The target is a ferrous iron transporter FeoA-like domain-containing protein from unclassified Acidobacteriota.

Target sequence: MVPLAFVESGSEVEILDFRCGGKCSCRLRELGIVKGCRYLVSTGAKNGPFILSDGETRIGIGAGIAMKVLVREVACG

Starting minibinder sequence: QPLHPNGYFIFMEFPVEGKIVRFIIPFHSEKEFDEFMNSGPKDIRKIRRLIRSIERAAKNGESPEKIAEMVREFYEKHPELKKYLSLEIEPQ

Structure prediction before any mutation:
């Protein structure tokens, strides 16, 4: 598993965990960032923002937060 | 587009009739992010409800002016959340 901040643009990822405390998972879930869910990642710049897309909504995350979101890359479908 | 320079922010985007509606949650530090994530759940639920309402309005063909009015009414009801939520409307 790796921080989202290290994921290349165009990759699909699955959210595995968060490095931001016990309530962080619930709070991020309410904003649409959910453990076990898959997102297409895009970024316009090396230091973000990192855009997560589930097909309907685009969620952008700054680089500092992207270091706290742990993911695995999903094989190309 | 200018985002918070310290790397601690979240935004959500929706297309609305040739425009992009973006909600930005800026955190002024890692400490503020940690505090927000460990605070009570009420504030995030109110923000989520607003975002869902605006998404529904956009799908129903409401104007960007109507969406701006919905956000204005939200700020009037929840002035304490104004610090945590910005609205931008941009041409697509």
């Amino acid at each position: 598993m790796v921080p989202l901040a290290f994921v290349e643009s165009g990759s699909e990822v699955e959210i595995l965990d968060f490095r931001c405390g016990g309530k962080c998972s619930c709070r991020l879930r309410e904003l649409g960032i959910v453990k076990g869910c898959r997102y297409l990642v895009s970024t316009g710049a090396k230091n973000g923002p990192f855009i997560l897309s589930d097909g309907e909504t685009r969620i952008g995350i700054g680089a500092g937060i992207a270091m706290k979101v742990l993911v695995r890359e999903v094989a190309c479908g | 587009q200018p985002l918070h320079p310290n790397g601690y922010f979240i935004f959500m985007e929706f297309p609305v009739e040739g425009k992009i509606v973006r909600f930005i949650i800026p955190f002024h530090s890692e400490k503020e992010f940690d505090e927000f994530m460990n605070s009570g759940p009420k504030d995030i639920r109110k923000i989520r409800r607003l975002i869902r309402s605006i998404e529904r309005a956009a799908k129903n063909g409401e104007s960007p002016e109507k969406i701006a009015e919905m956000v204005r009414e939200f700020y009037e009801k929840h002035p304490e959340l104004k610090k945590y939520l910005s609205l931008e409307i941009e041409p697509q």

All structures and effects on binding described here are computed predictions, untested by experiment.

What happens when the binder changes F to N at position 11 and F to D at position 36? Its strand residue F11 rests against target P49, I51 and G60, while F36 has no steady contact.

Predicted binding is far weaker, so the starting design remains the current lead. N11 keeps the backbone hydrogen bond to target G60 but loses P49 and I51, and D36 only grazes target R27. Uncovering a hydrophobic patch is a likely cost, though either substitution could contribute.

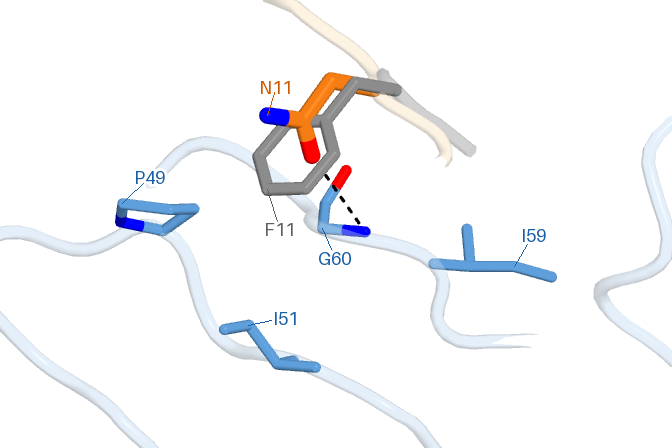
F to N at binder position 11 is shown with the old side chain gray, the new one orange, and target P49, I51, I59 and G60 blue. Dashes in these pictures mark polar contacts in a single prediction; a bond that most other predictions lack is treated as absent in the text.

How does the binder fare with L to I at position 3 and Y to R at position 8? L3 touches target P49, and Y8 lies against target G64 and I65.

This mutant is a far poorer predicted binder. It cannot be placed reliably on the target, so no contacts explain the loss.

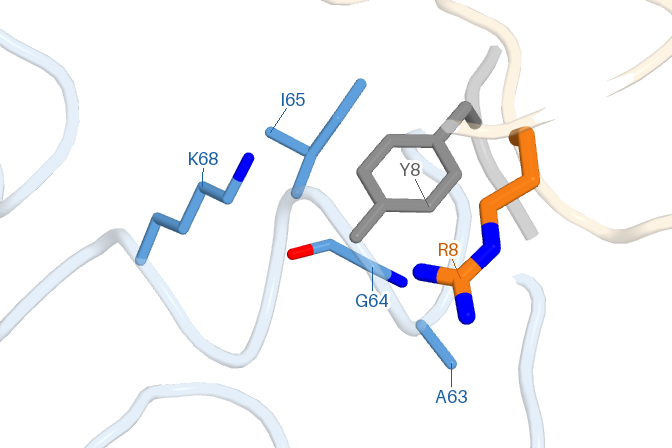
Y to R at binder position 8 appears beside target G64, I65 and K68.

What follows from F to R at position 33 and M to V at position 37, in the binder's first helix? F33 contacts target C20, I65 and K68, and M37 contacts target C24, R27 and L28.

Predicted binding is greatly reduced. The modeled arrangement is uncertain, but a charged group and a short, branched side chain may suit this largely nonpolar surface poorly.

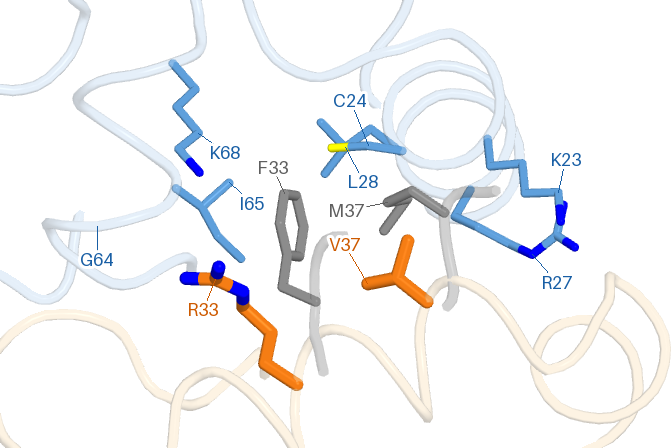
F to R at binder position 33 and M to V at position 37 appear with target C24, R27, L28, I65 and K68.

What does R to L at position 48 do? R48, in the binder's second helix, leans on target E30.

Predicted binding is essentially unchanged, and the substitution is not kept. L48 touches target E30 and L31, suggesting that this contact needs no positive charge.

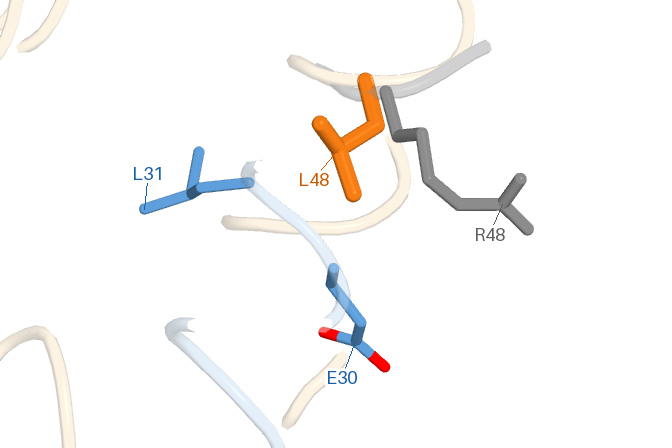
R to L at binder position 48 is drawn with target E30 and L31.

What about Y to N at position 8 with P to E at position 41? Binder Y8 covers target G64 and I65, and P41 meets target R27.

Predicted binding is much weaker. No dependable bound arrangement emerges, leaving each substitution's share unclear.

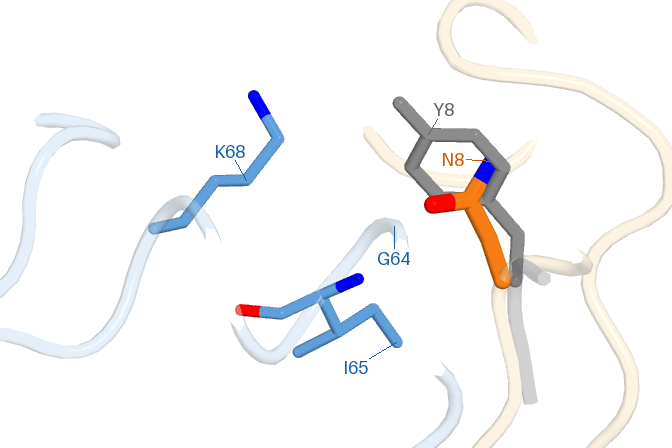
Y to N at binder position 8 is shown near target G64, I65 and K68.

How do G to Y at position 40 and R to K at position 48 compare with the current lead? Binder G40 grazes target R27, and R48 touches target E30.

Predicted binding stays about the same, and neither is kept. Y40 rests on target R27 and K48 forms a salt bridge with target E30, but binder F14 loses target T57. The gains may be small or offset.

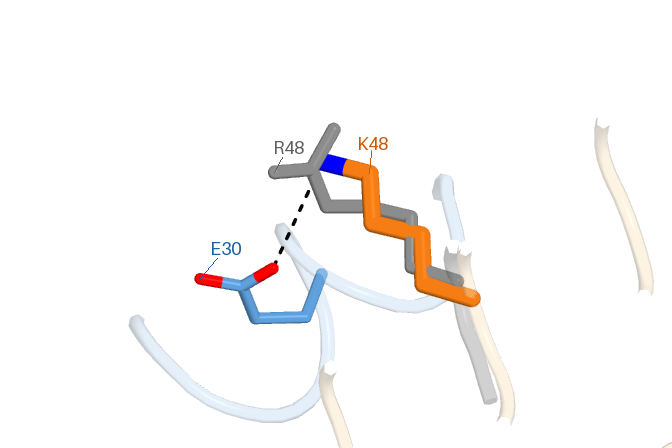
R to K at binder position 48 appears with target E30.

What comes of Q to G at position 1 and F to Y at position 9? Binder Q1 has no steady contact, while F9 touches target P49, I61 and G62.

Predicted binding is improved, and this mutant becomes the current lead. G1 stays free, and Y9 keeps target P49 and the backbone bond to G62, though not I61. Binder E55 gains a hydrogen bond to target T57 as F14 leaves it. Tyrosine preserves the aromatic ring, but the contacts do not clearly explain the gain.

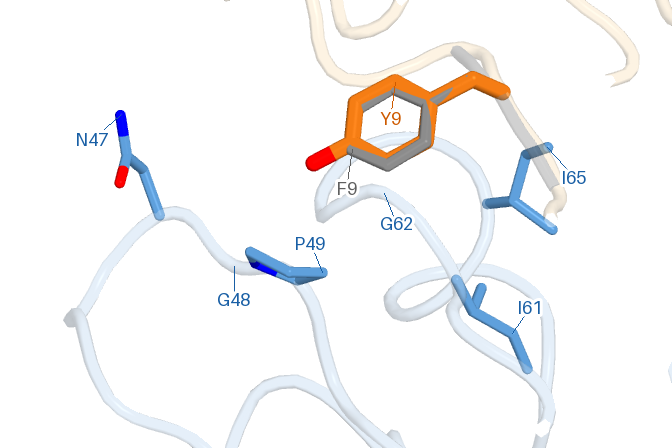
F to Y at binder position 9 is drawn among target P49, I61 and G62.

What if the current lead takes F to D at position 33 and I to H at position 44? F33 meets target C20, I65 and K68, and I44 meets target R27, E30 and L31.

The result is a far poorer predicted binder. D33 only brushes target R27, and H44 scarcely reaches target R27 and E30. Both helices lose hydrophobic packing, which probably explains the drop.

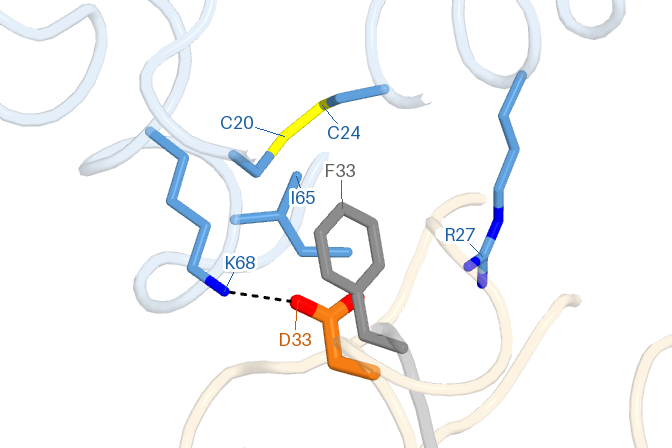
F to D at binder position 33 appears with target C20, R27, I65 and K68.

What is the effect of R to I at position 48 and E to L at position 55? Binder R48 touches target E30, and E55 hydrogen-bonds to target T57.

Predicted binding is about level, so the current lead stands. I48 spreads over target R27, E30 and L31, while L55 makes no steady contact and binder I44 loses target L31. These changes may cancel.

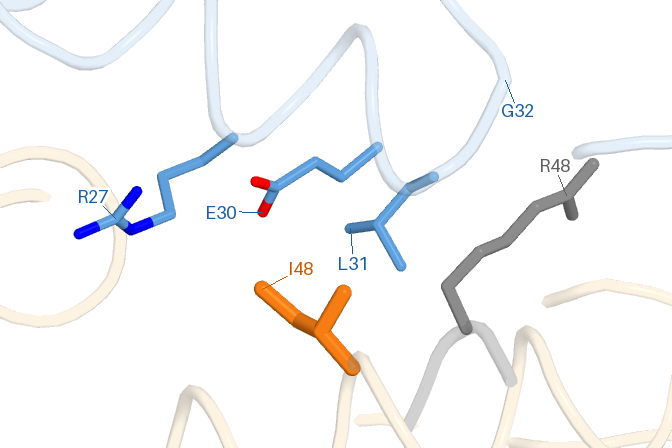
R to I at binder position 48 is shown beside target R27, E30 and L31.

What does Y to N at position 8 do alone? The binder's tyrosine lies over target G64 and I65.

Predicted binding is reduced. N8 retains only target I65, and binder G7 loses its backbone bond to that residue. New contacts from binder P5 and E13 do not compensate, suggesting that the large ring helps seat this end of the strand.

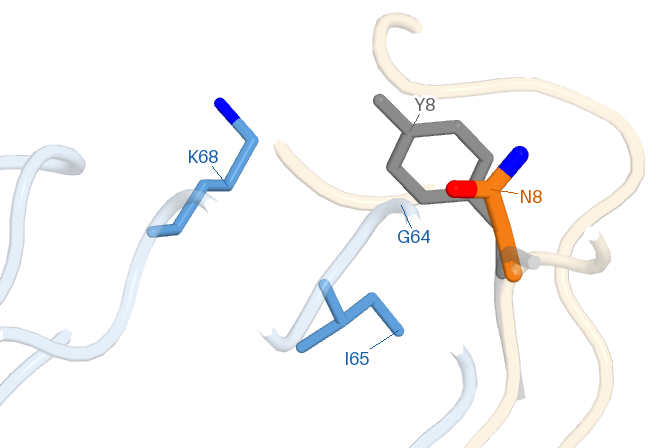
Y to N at binder position 8 is drawn with target G64, I65 and K68.

How does the binder respond to G to P at position 7 and K to A at position 31? G7 makes backbone hydrogen bonds with target G64 and I65, while K31 has no steady contact.

Predicted binding is weaker. P7 keeps those bonds and adds one with target A63, and A31 stays off the target, so the contacts do not account for the decline.

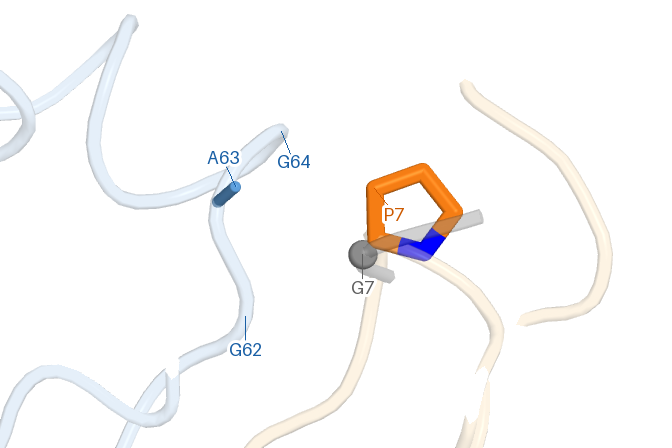
G to P at binder position 7 appears near target G62, A63 and G64.

What results from Y to L at position 8 and I to L at position 10? Binder Y8 touches target G64 and I65, and I10 touches target I33 and I65.

The mutant is a poorer predicted binder. L8 holds only target G64, L10 trades target I33 for I61, and binder E30 stops packing against target K68. Shape may matter here as well as hydrophobicity.

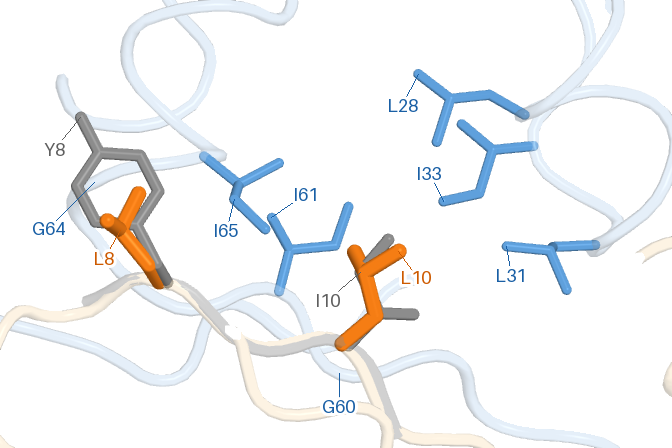
Y to L at binder position 8 and I to L at position 10 appear with target I33, I61, G64 and I65.

What about F to H at position 11 together with F to H at position 33? Binder F11 covers target P49, I51 and G60, and F33 covers target C20, I65 and K68.

Predicted binding falls sharply. The model gives no trustworthy placement, but smaller, more polar rings plausibly serve these hydrophobic patches less well.

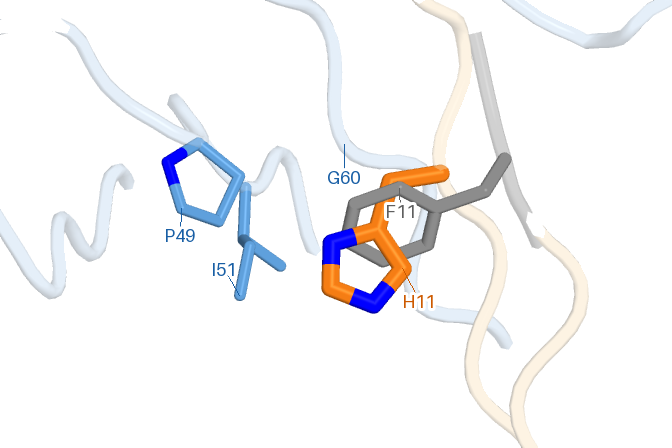
F to H at binder position 11 is shown with target P49, I51 and G60.

What does P to E at position 41 do on its own? The binder's proline sits against target R27.

Predicted binding is effectively unchanged, and proline stays. E41 still touches target R27, without a salt bridge. This suggests that the earlier large loss with N8 and E41 owed more to position 8 or to the combination.

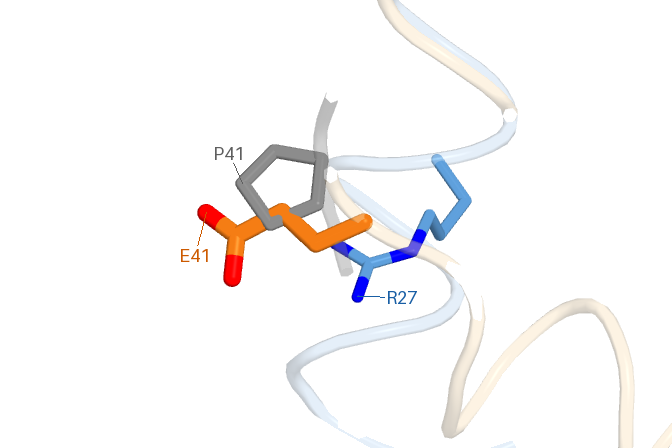
P to E at binder position 41 is drawn beside target R27.

How do G to N at position 7 and S to E at position 39 affect the binder's loops? G7 hydrogen-bonds through its backbone to target G64 and I65, as S39 does to target R27.

They reduce predicted binding. N7 only skims target G62, A63 and G64, and E39 has no steady contact. Lost hydrogen bonding at either loop could be responsible.

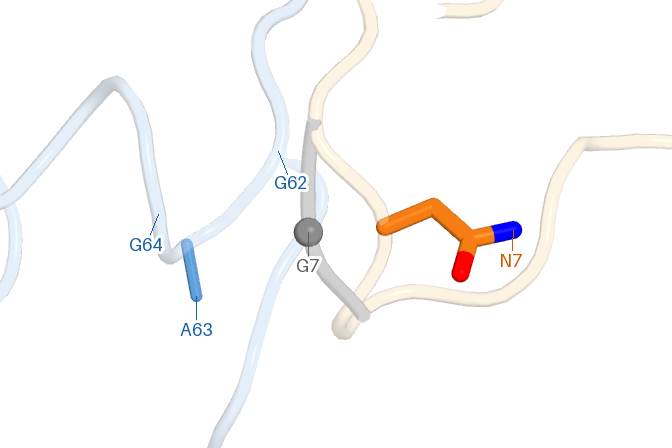
G to N at binder position 7 appears with target G62, A63 and G64.

What happens with F to Y at position 11 and I to N at position 44? Binder F11 contacts target P49, I51 and G60, and I44 contacts target R27, E30 and L31.

Predicted binding is far weaker. Y11 keeps target P49 and G60 but loses I51, while N44 disengages. Added polarity probably disrupts nonpolar packing, though the two effects cannot be separated.

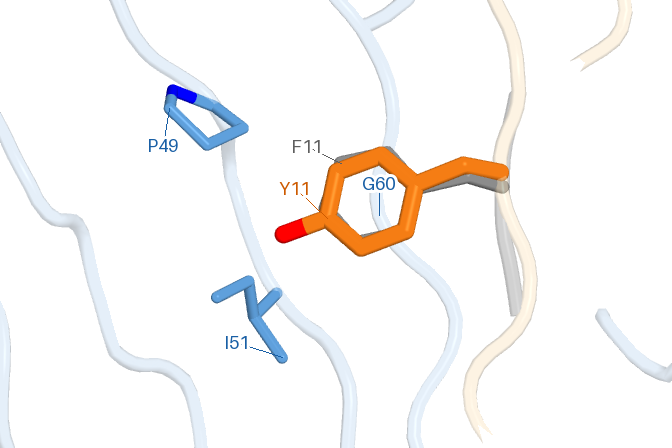
F to Y at binder position 11 is shown against target P49, I51 and G60.

Where do Y to Q at position 8 and G to Q at position 40 leave the binder? Y8 rests on target G64 and I65, and G40 grazes target R27.

It becomes a poorer predicted binder. Q8 hardly reaches target G64 and I65, Q40 makes no steady contact, and binder G7 loses its bond to target I65. This again fits a preference for a ring at position 8.

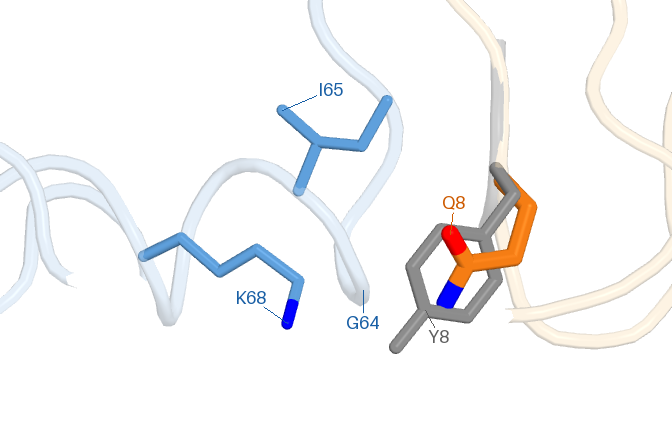
Y to Q at binder position 8 appears beside target G64, I65 and K68.

What does M to Y at position 12 do? The binder's methionine only brushes target L31, T57, R58 and I59.

Predicted binding is stronger, making this mutant the current lead. Y12 packs against target I59 and hydrogen-bonds to the backbone of target L31. A ring tipped with a hydroxyl can do both jobs, which apparently outweighs losses such as the backbone bond between binder E13 and target R58.

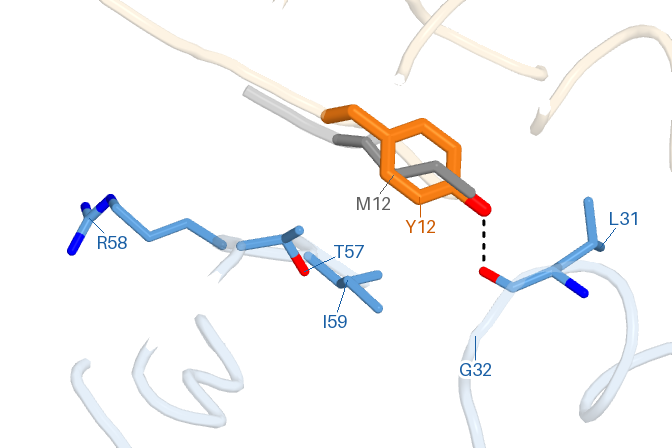
M to Y at binder position 12 is drawn with target L31, T57, R58 and I59.

What follows from G to E at position 7 and P to A at position 26? In the current lead, G7 makes backbone bonds with target A63, G64 and I65, while P26 has no steady contact.

This is a better predicted binder, and both substitutions are kept. E7 bonds only to target G64, and A26 stays off the target. Binder E13 regains its backbone bond to target R58 and binder D34 forms a salt bridge with target K68, while some other contacts vanish. The benefit may be indirect and cannot be assigned to either substitution.

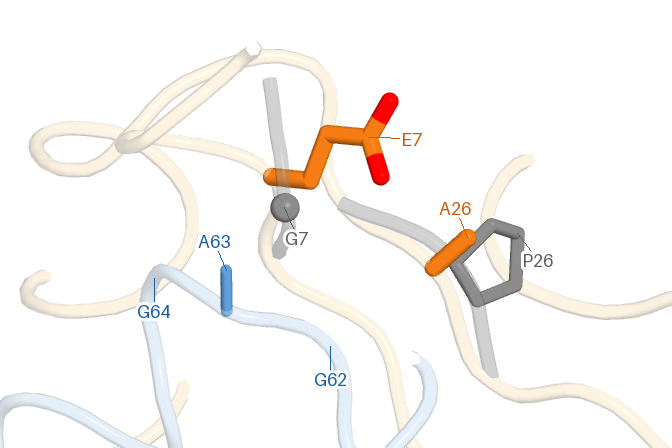
G to E at binder position 7 and P to A at position 26 are shown with target G62, A63 and G64.

The best design overall carries G1, E7, Y9, Y12 and A26, and its predicted binding is far stronger than that of the starting design.

Its sequence is: GPLHPNEYYIFYEFPVEGKIVRFIIAFHSEKEFDEFMNSGPKDIRKIRRLIRSIERAAKNGESPEKIAEMVREFYEKHPELKKYLSLEIEPQ

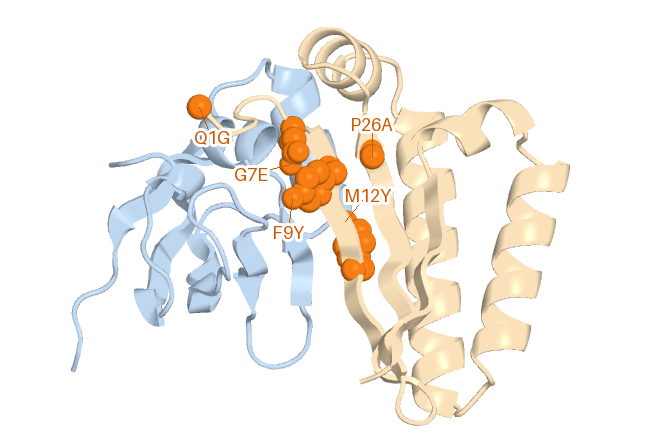
The final complex shows the target pale blue, the binder pale orange, and side chains that differ from the start as orange spheres.

The predictions favor a binder strand that pairs its backbone with target R58, G60 and G62 and carries aromatic side chains. Binder Y8 covers target G64 and I65, Y9 and F11 share target P49, and F11 also reaches target I51. Binder Y12, the only gain traced to a single substitution, links target I59 with the backbone of L31.

On the binder's helices, the predictions favor hydrophobic F33, M37 and I44 against the target surface around C24, R27, L31 and I65. Complementary charges accompany this packing: binder E13 with target R58, binder E30 and D34 with target K68, and binder R45 with target E30. Binder positions 41 and 48 tolerate the substitutions tried, while position 7 gives mixed results. Although most of the evidence comes from paired substitutions, it argues against removing the ring at position 8 or putting more polar side chains at positions 11, 33 and 44.